# Recognition of a Bdellovibrio Hpt domain by an antibody Fv

The target was an Hpt domain-containing protein from Bdellovibrio sp., possibly a single domain of it.

Target sequence: MSEKIDIPLDARLKYVERRKQDLADCRTAISKLDFKCLERVGHQIKGNATTFGFDELSTIAIEMENQALKKDVEKLKTTLKKFETYLARLK

Starting Fv: VH: EVQLVESGGGLVQPGGSLRLSCAASGYTIDDDNTHWVRQAPGKGLEWVGMIIAQEDFTRFNPNFKDRFTISADTSKNTAYLQMNSLRAEDTAVYYCATTQGYGGQLDYWGQGTLVTVSS VL: DIQMTQSPSSLSASVGDRVTITCKSSQSLYFSGFKKDFLAWYQQKPGKAPKLLIYWADKLESGVPSRFSGSGSGTDFTLTISSLQPEDFATYYCQQTVGTNYTFGQGTKVEIK

Predicted complex (target, then binder):
Amino acid sequence: MSEKIDIPLDARLKYVERRKQDLADCRTAISKLDFKCLERVGHQIKGNATTFGFDELSTIAIEMENQALKKDVEKLKTTLKKFETYLARLK
Amino acid sequence: EVQLVESGGGLVQPGGSLRLSCAASGYTIDDDNTHWVRQAPGKGLEWVGMIIAQEDFTRFNPNFKDRFTISADTSKNTAYLQMNSLRAEDTAVYYCATTQGYGGQLDYWGQGTLVTVSS
Amino acid sequence: DIQMTQSPSSLSASVGDRVTITCKSSQSLYFSGFKKDFLAWYQQKPGKAPKLLIYWADKLESGVPSRFSGSGSGTDFTLTISSLQPEDFATYYCQQTVGTNYTFGQGTKVEIK
């Protein structure tokens, strides 16, 4: 957690749990080629992750949003693995 | 086109309460952060606080934390600023604004609504 | 809180002059993960809402004239108007978005002679 962020523990834990659900939703979205879902989730995380001290997650979300706009399925698969790996480190 | 329209300003007595509305159009408030900024007559800008509506999470300038609350109603695409225990120094134009990037900057602003706290 | 100090508080200049406004923060605004400083500049004309000019310290907002530029990193930032125009009469504010309180500088009023 960044020293610049003062977030209650329960708010941080809820945030992380919602991101795990987002990852599951994104995996479903990519299998259905639902790029709008990937774009929207990427946009939301891009804009809020730094508030909760998750700067790297924001950069992953920026990548995901851009790749969804370009409909780049192979890069999206790679970025979803980054997303999964990042969330696993937060346990 | 992104638009923000504040409403609910007016004259209120010291110690009173007032709720301001920020009606958004051209985007969904669940997708972006919504801020309140105020400006007393002839003075500079003062950040009041923000809401991340998707997360139901608020953050405040410490000067307002005990008296002001921020909420959102996503079904109406509207954010609210509830102001309680108002004082003369709370007289200001209140703006809502939104961040649509990742740097926290205020990309779009409403026109403002005037709150006057006076006997 | 991160304190933001602008200077000067006001200035008078002629059309065509180069104008510089400085903003200093009490803590670094640089995020290494983004390679960006979270510093924005706003213009506010009398009776109007503020308008975003610059974000990430040096990125020009779409639709803003190219005579506006931002520079600096860490704690020291500058807004430059390369050739002042009559419509640039306004008050300018910097803002940091790093801390928990997104504080503004006190503002710089630019008056056209």

The site ran from an N-terminal loop (Lys4 to Ile7) across helical surfaces spanning Ala11 to Arg19 and Arg40 to Ile62. Numbering is sequential along each chain and follows no antibody scheme. All structures and binding effects were computed and would need confirming by experiment. The starting Fv served as the first lead.

## 1. Heavy-chain F57W

In the heavy-chain F57W variant, predicted binding was far weaker than in the current lead. Phe57, in CDR-H2, had nestled against target Ile7, Ala11, Thr51 and Phe52. Tryptophan may have been too large for this mostly nonpolar patch, although no reliable complex emerged to show it.

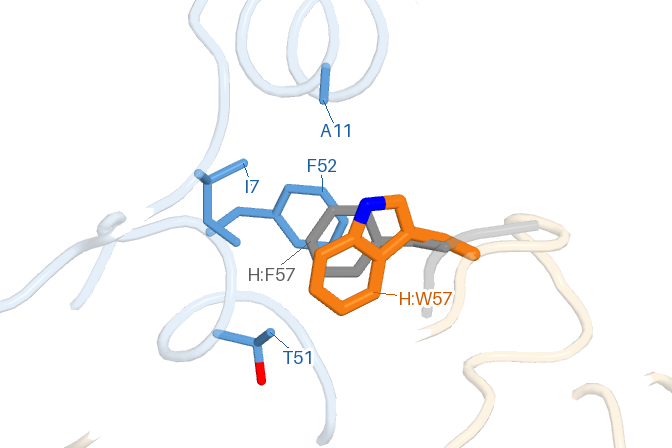
Heavy-chain F57W, with the old side chain gray, the new one orange, and target Ile7, Ala11, Thr51 and Phe52 blue. Dashes in these pictures mark polar contacts in a single prediction; the description keeps to bonds found in a majority of the models.

## 2. Light-chain F34Y

The Fv with light-chain F34Y was a weaker predicted binder than the current lead. In CDR-L1, Phe34 had rested on target Thr50, Asp55, Ser58 and Thr59. Tyrosine hydrogen-bonded to Thr50 and Ser58 and reached Ile62, but left Asp55 and Thr59. The new bonds perhaps failed to repay the cost of desolvating a hydroxyl.

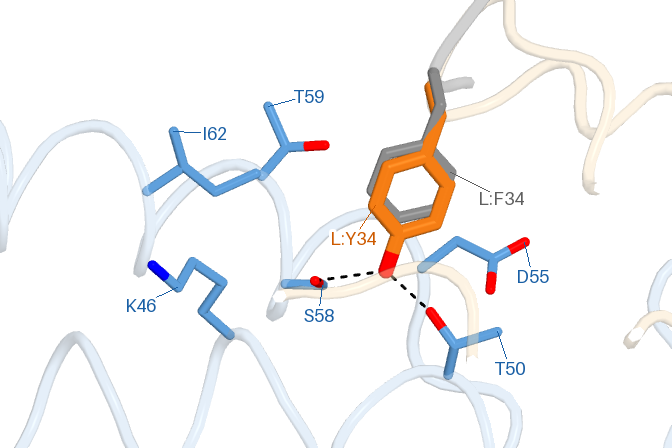
Light-chain F34Y beside target Thr50, Asp55, Ser58, Thr59 and Ile62.

## 3. Light-chain F31Y

For light-chain F31Y, the affinity estimate went down. The CDR-L1 ring stayed against target Lys4 and Asp55, adding contact with Thr50 and a hydrogen bond to Asp55. These apparent gains did not explain the decline.

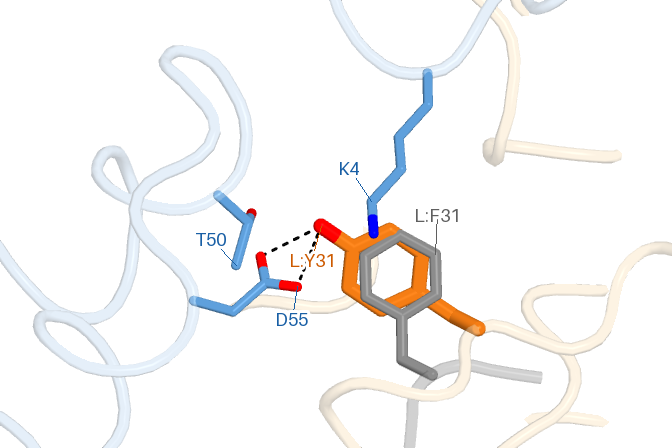
Light-chain F31Y beside target Lys4, Thr50 and Asp55.

## 4. Heavy-chain F57L

Once heavy-chain F57L was in the sequence, expected affinity was far lower. The variant could not be placed dependably on the target. Leucine is nonpolar but smaller and not flat, so the patch around target Phe52 probably required the shape of a phenyl ring as well as its hydrophobicity.

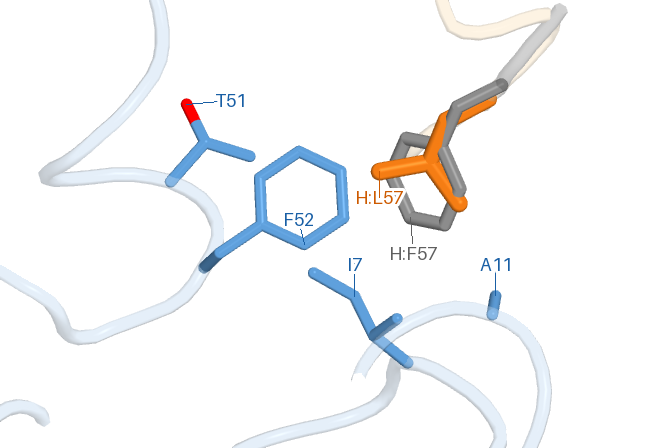
Heavy-chain F57L with target Ile7, Ala11, Thr51 and Phe52.

## 5. Heavy-chain F57M+R59L

In the calculations, heavy-chain F57M+R59L appeared to compromise binding severely. The pair removed the phenyl ring and the CDR-H2 arginine that had hydrogen-bonded to the backbone of target Thr51. No trustworthy binding geometry resulted, and the two effects could not be separated.

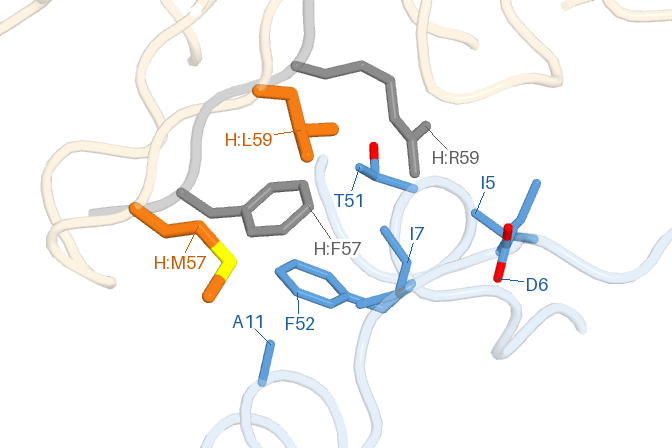
Heavy-chain F57M+R59L near target Ile5, Ile7, Ala11, Thr51 and Phe52.

## 6. Light-chain T100N

As modelled, light-chain T100N probably enhanced recognition of the target. Thr100, in CDR-L3, had only grazed target Lys4 and Asp6, whereas asparagine hydrogen-bonded to the backbone of both and to Glu3. Its longer-reaching amide, both donor and acceptor, seemed suited to an exposed loop. This variant became the current lead.

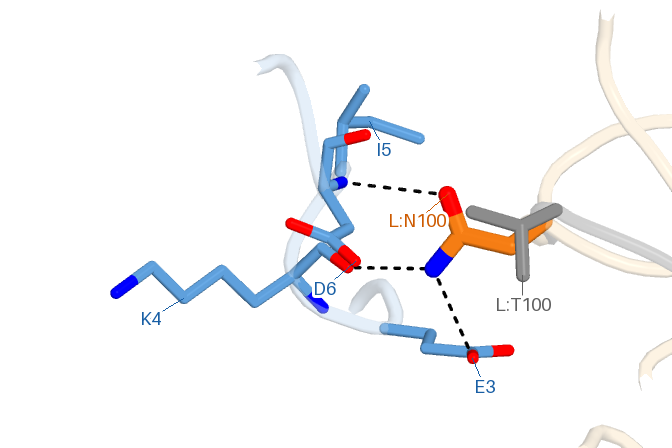
Light-chain T100N beside target Glu3, Lys4, Ile5 and Asp6.

## 7. Heavy-chain D32N+Q54T with light-chain F31Y

With heavy-chain D32N+Q54T and light-chain F31Y, the computed association was far weaker than in the current lead. In CDR-H1, Asn32 kept the hydrogen bond to target His43 but not the packing, and neighbouring Asp31 lost a salt bridge to target Arg40. Heavy-chain Thr54, like the glutamine before it, made only glancing contact, while light-chain Tyr31 added target Thr50. No single substitution could be blamed from this variant.

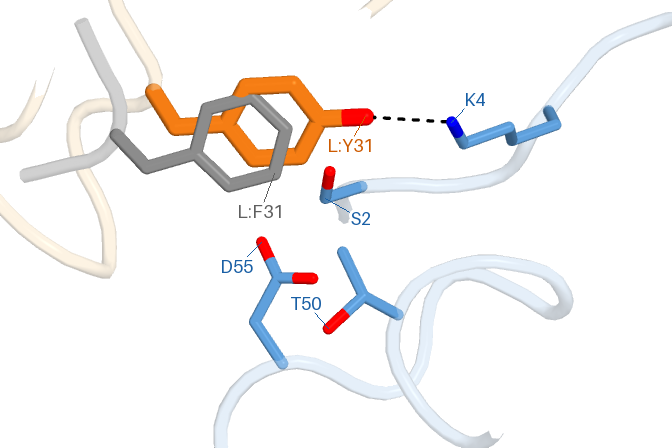
Light-chain F31Y with target Ser2, Lys4, Thr50 and Asp55.

## 8. Light-chain F31Y

Light-chain F31Y, now added alone to the lead carrying T100N, gave a weaker predicted binder. Tyrosine again hydrogen-bonded to target Asp55, but light-chain Phe34 lost contact with that residue, and light-chain Asn100 lost its bond to the backbone of target Asp6. The hydroxyl may have been accommodated at its neighbours' expense.

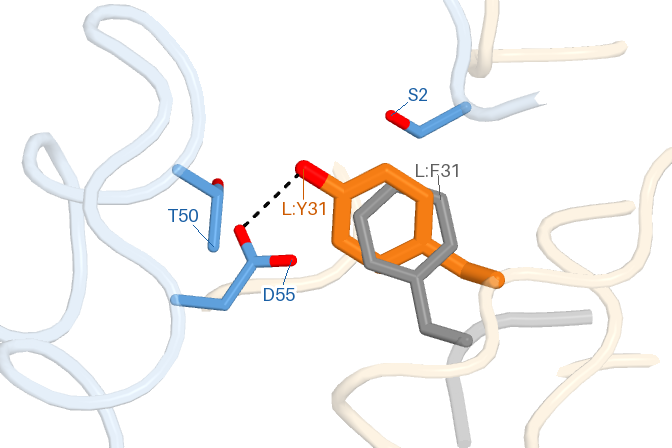
Light-chain F31Y near target Ser2, Thr50 and Asp55.

## 9. Heavy-chain Q100V with light-chain F31Y

For heavy-chain Q100V with light-chain F31Y, estimated affinity fell steeply. Gln100, in CDR-H3, had brushed target His43 and Lys46, and valine brushed only His43. Light-chain Tyr31 bonded to target Asp55 as before. Valine apparently deepened the loss seen with F31Y alone, for reasons its sparse contacts did not reveal.

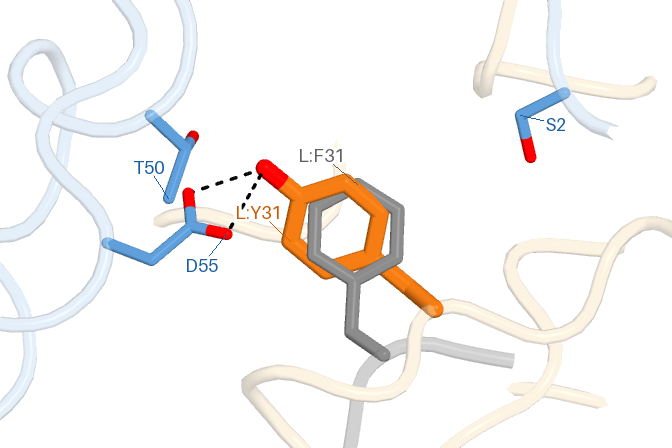
Light-chain F31Y beside target Ser2, Thr50 and Asp55.

## 10. Heavy-chain Q100V+Y102P

Once heavy-chain Q100V+Y102P was introduced, predicted affinity was lower. In CDR-H3, Tyr102 had lain against target Lys46 and Ile62; proline retained only Lys46, and Val100 stayed peripheral. Heavy-chain Asp31, Glu55 and Phe57 also lost packing against target Arg40, Phe52 and Thr51, respectively, suggesting a wider shift in fit.

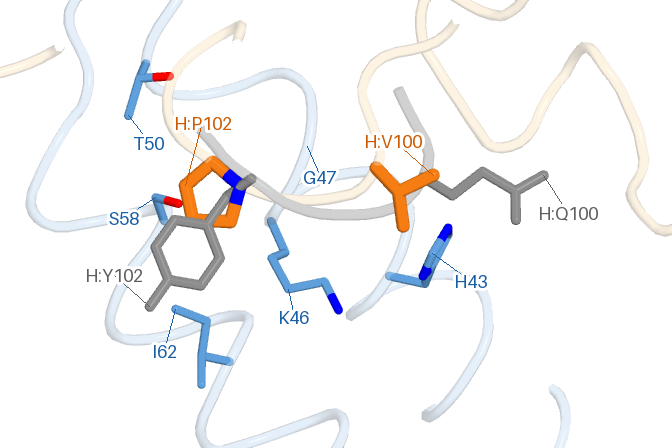
Heavy-chain Q100V+Y102P near target His43, Lys46 and Ile62.

## 11. Light-chain Y30H+F31Y+G99V

By computation, light-chain Y30H+F31Y+G99V appeared to compromise binding. His30 came into faint contact with target Lys4, Tyr31 bonded to target Asp55, and Val99 lost the glycine's slight contact with target Glu3 and Ile5. Hydrogen bonds from light-chain Asn100 to target Glu3 and from heavy-chain Arg59 to the target Thr51 backbone disappeared, possibly outweighing gains elsewhere.

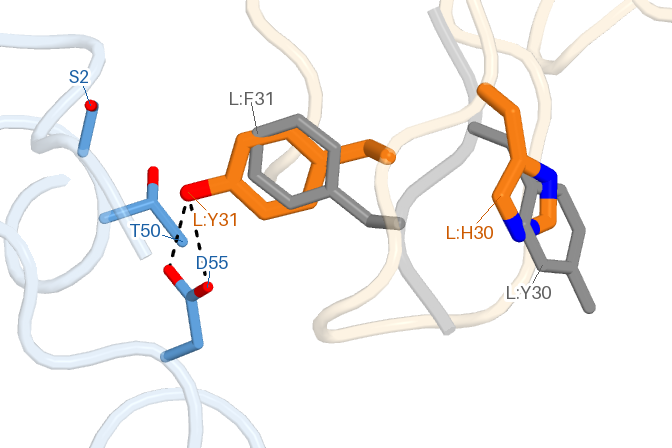
Light-chain Y30H+F31Y with target Ser2, Thr50 and Asp55.

## 12. Heavy-chain D32N with light-chain F31Y

According to the model, heavy-chain D32N with light-chain F31Y probably impaired recognition greatly. Tyr31 stayed against target Asp55. As in variant 7, Asn32 bonded to target His43 without packing against it, and heavy-chain Asp31 lost its salt bridge to target Arg40. Since F31Y alone had cost less, the charge of Asp32 likely mattered beside this basic stretch of helix.

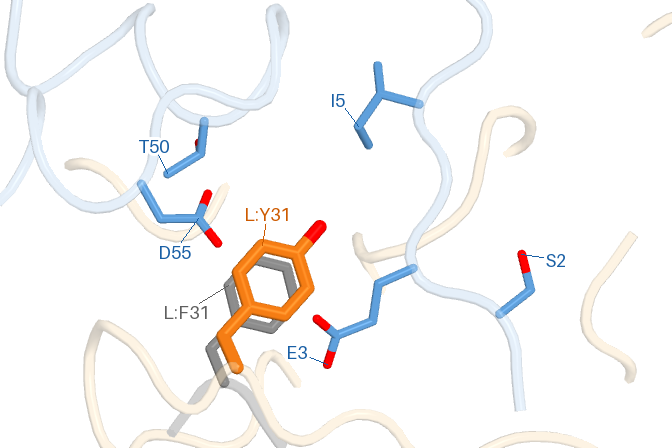
Light-chain F31Y near target Glu3, Ile5, Thr50 and Asp55.

## 13. Heavy-chain Y102P with light-chain G33S

In the variant combining heavy-chain Y102P and light-chain G33S, predicted binding was stronger than in the current lead. This time the compact, nonpolar proline ring held both target Lys46 and Ile62. In CDR-L1, Gly33 had scarcely reached target Thr59, whereas serine settled against target Asp55. That contact may have helped, but neither substitution was tested alone. Both were carried forward.

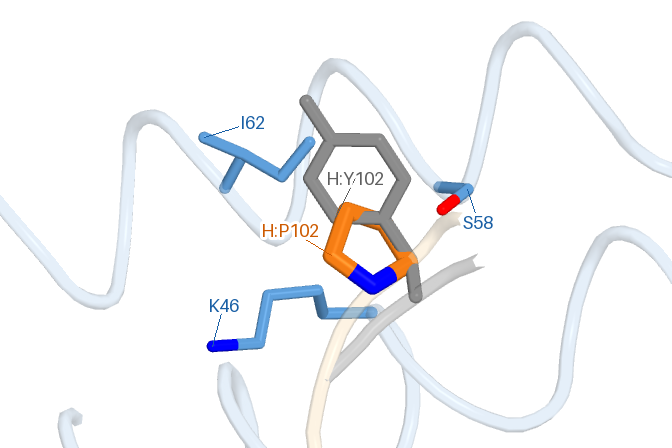
Heavy-chain Y102P beside target Lys46, Ser58 and Ile62.

## 14. Heavy-chain A53T with light-chain F31Y+Y102A

The Fv with heavy-chain A53T and light-chain F31Y+Y102A was a stronger predicted binder than the current lead. Tyr31 kept the packing against target Asp55, without a hydrogen bond, and added Lys4. Heavy-chain position 53 made no lasting contact before or after, and light-chain Ala102 gave up a marginal one with target Thr51. Heavy-chain Arg59 exchanged its bond to the Thr51 backbone for packing against target Ile5.

Removing a bulky CDR-L3 ring may have let the loops resettle, but the contacts left the gain largely unexplained. All three substitutions entered the current lead.

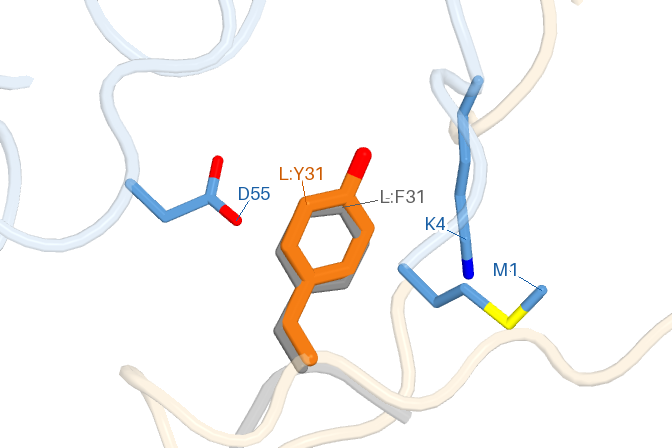
Light-chain F31Y with target Met1, Lys4 and Asp55.

## 15. Heavy-chain I52Y+G101L

For heavy-chain I52Y+G101L, computed affinity dropped sharply. Ile52, in CDR-H2, had fitted against target Asn48, Thr51 and Phe52, while Gly101, in CDR-H3, had skimmed target Lys46 and Gly47. Either enlargement could have crowded the helix, but no credible complex was obtained.

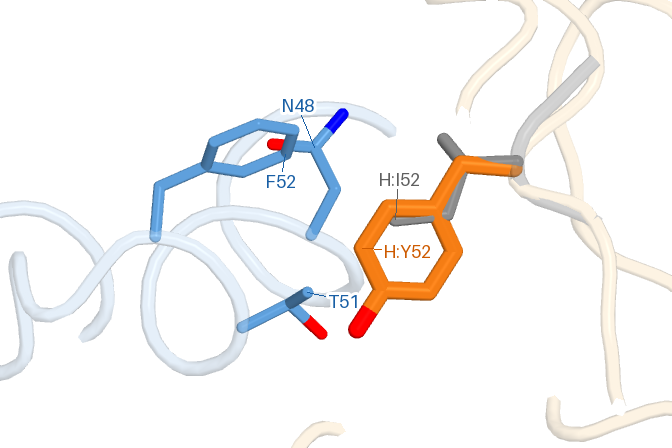
Heavy-chain I52Y, laid onto the earlier design's pose, with target Asn48, Thr51 and Phe52.

## 16. Heavy-chain I52L+R59L with light-chain F38I

With heavy-chain I52L+R59L and light-chain F38I in place, expected affinity was far lower. The substitutions altered the side-chain branching next to target Asn48, Thr51 and Phe52, removed the arginine lying on target Ile5, and deleted a CDR-L1 ring close to target Thr50. The bound arrangement was too uncertain to show which mattered.

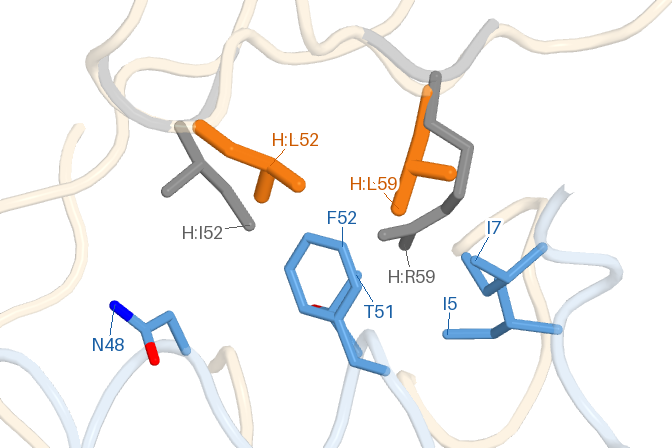
Heavy-chain I52L+R59L, laid onto the earlier design's pose, with target Ile5, Asn48, Thr51 and Phe52.

## 17. Heavy-chain Q54T+Q100V

In the predictions, heavy-chain Q54T+Q100V appeared neutral, and the current lead was retained. The shorter threonine gave up the hydrogen bonds from Gln54, in CDR-H2, to target Gln44 and Asn48, while position 100 remained at the fringe of target His43 and Lys46. Those bonds were perhaps worth little more than bonds to water.

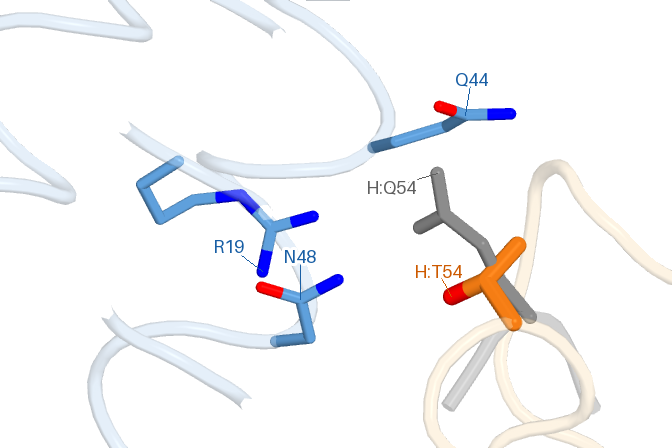
Heavy-chain Q54T beside target Arg19, Gln44 and Asn48.

## 18. Heavy-chain Q54T+T99S+Q100V

As modelled, heavy-chain Q54T+T99S+Q100V probably left recognition intact. The Gln54 bonds were again lost, position 99 made no persistent contact, and Val100 stayed marginal. Among other shifts, heavy-chain Pro102 gained a backbone hydrogen bond to target Thr50 but left Ile62. Gains and losses may have cancelled, and the variant was not adopted.

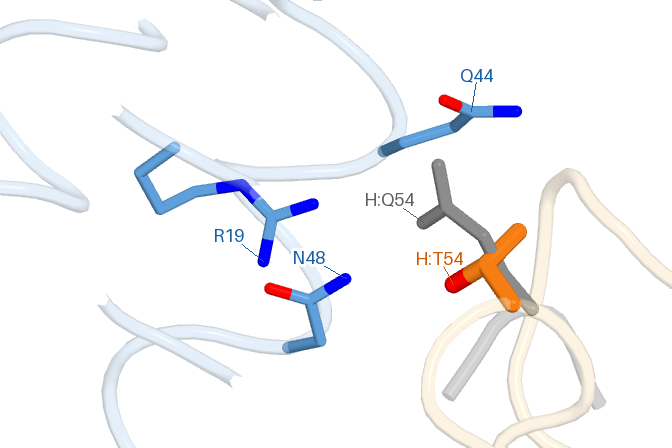
Heavy-chain Q54T near target Arg19, Gln44 and Asn48.

## The resulting design and the target's preferences

The best design was variant 14, predicted to bind far better than the starting Fv, with a confidently modelled interface. It carried heavy-chain A53T+Y102P and light-chain F31Y+G33S+T100N+Y102A.

Final Fv: VH: EVQLVESGGGLVQPGGSLRLSCAASGYTIDDDNTHWVRQAPGKGLEWVGMIITQEDFTRFNPNFKDRFTISADTSKNTAYLQMNSLRAEDTAVYYCATTQGPGGQLDYWGQGTLVTVSS VL: DIQMTQSPSSLSASVGDRVTITCKSSQSLYYSSFKKDFLAWYQQKPGKAPKLLIYWADKLESGVPSRFSGSGSGTDFTLTISSLQPEDFATYYCQQTVGNNATFGQGTKVEIK

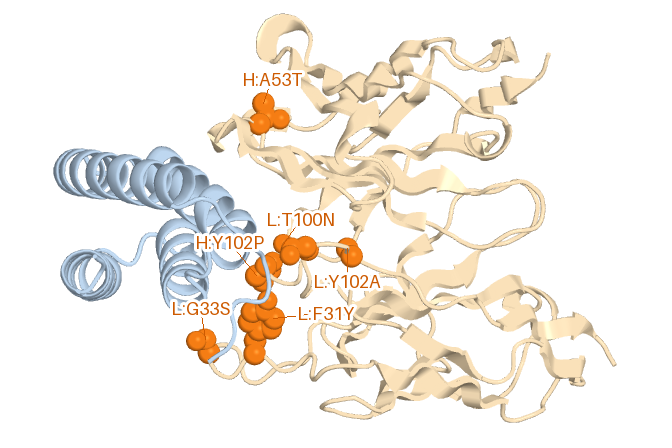
The whole final complex, with the target pale blue, the binder pale orange, and side chains that differ from the start as orange spheres.

The predictions favored a closely fitted nonpolar centre, with heavy-chain Phe57 and Ile52 against target Thr51 and Phe52. Acidic side chains flanked it: heavy-chain Asp31 and Asp32 faced target Arg40 and His43, and heavy-chain Glu55, never varied, paired with target Arg18 and Arg19. In the light chain, they favored an amide at position 100 for the backbone of the target's N-terminal loop, and a plain phenyl ring at position 34 for the helical surface around target Ser58. Heavy-chain Pro102 and light-chain Ser33 were favored as a pair.

The predictions argued against enlarging or shrinking heavy-chain Phe57, neutralising heavy-chain Asp32 and, on the evidence of combinations only, replacing heavy-chain Ile52 or Arg59. Extra hydrogen bonds were no guarantee of a gain: tyrosine alone at light-chain position 31 or 34 lowered predicted affinity, and Tyr31 was favored only alongside heavy-chain A53T and light-chain Y102A in a later lead.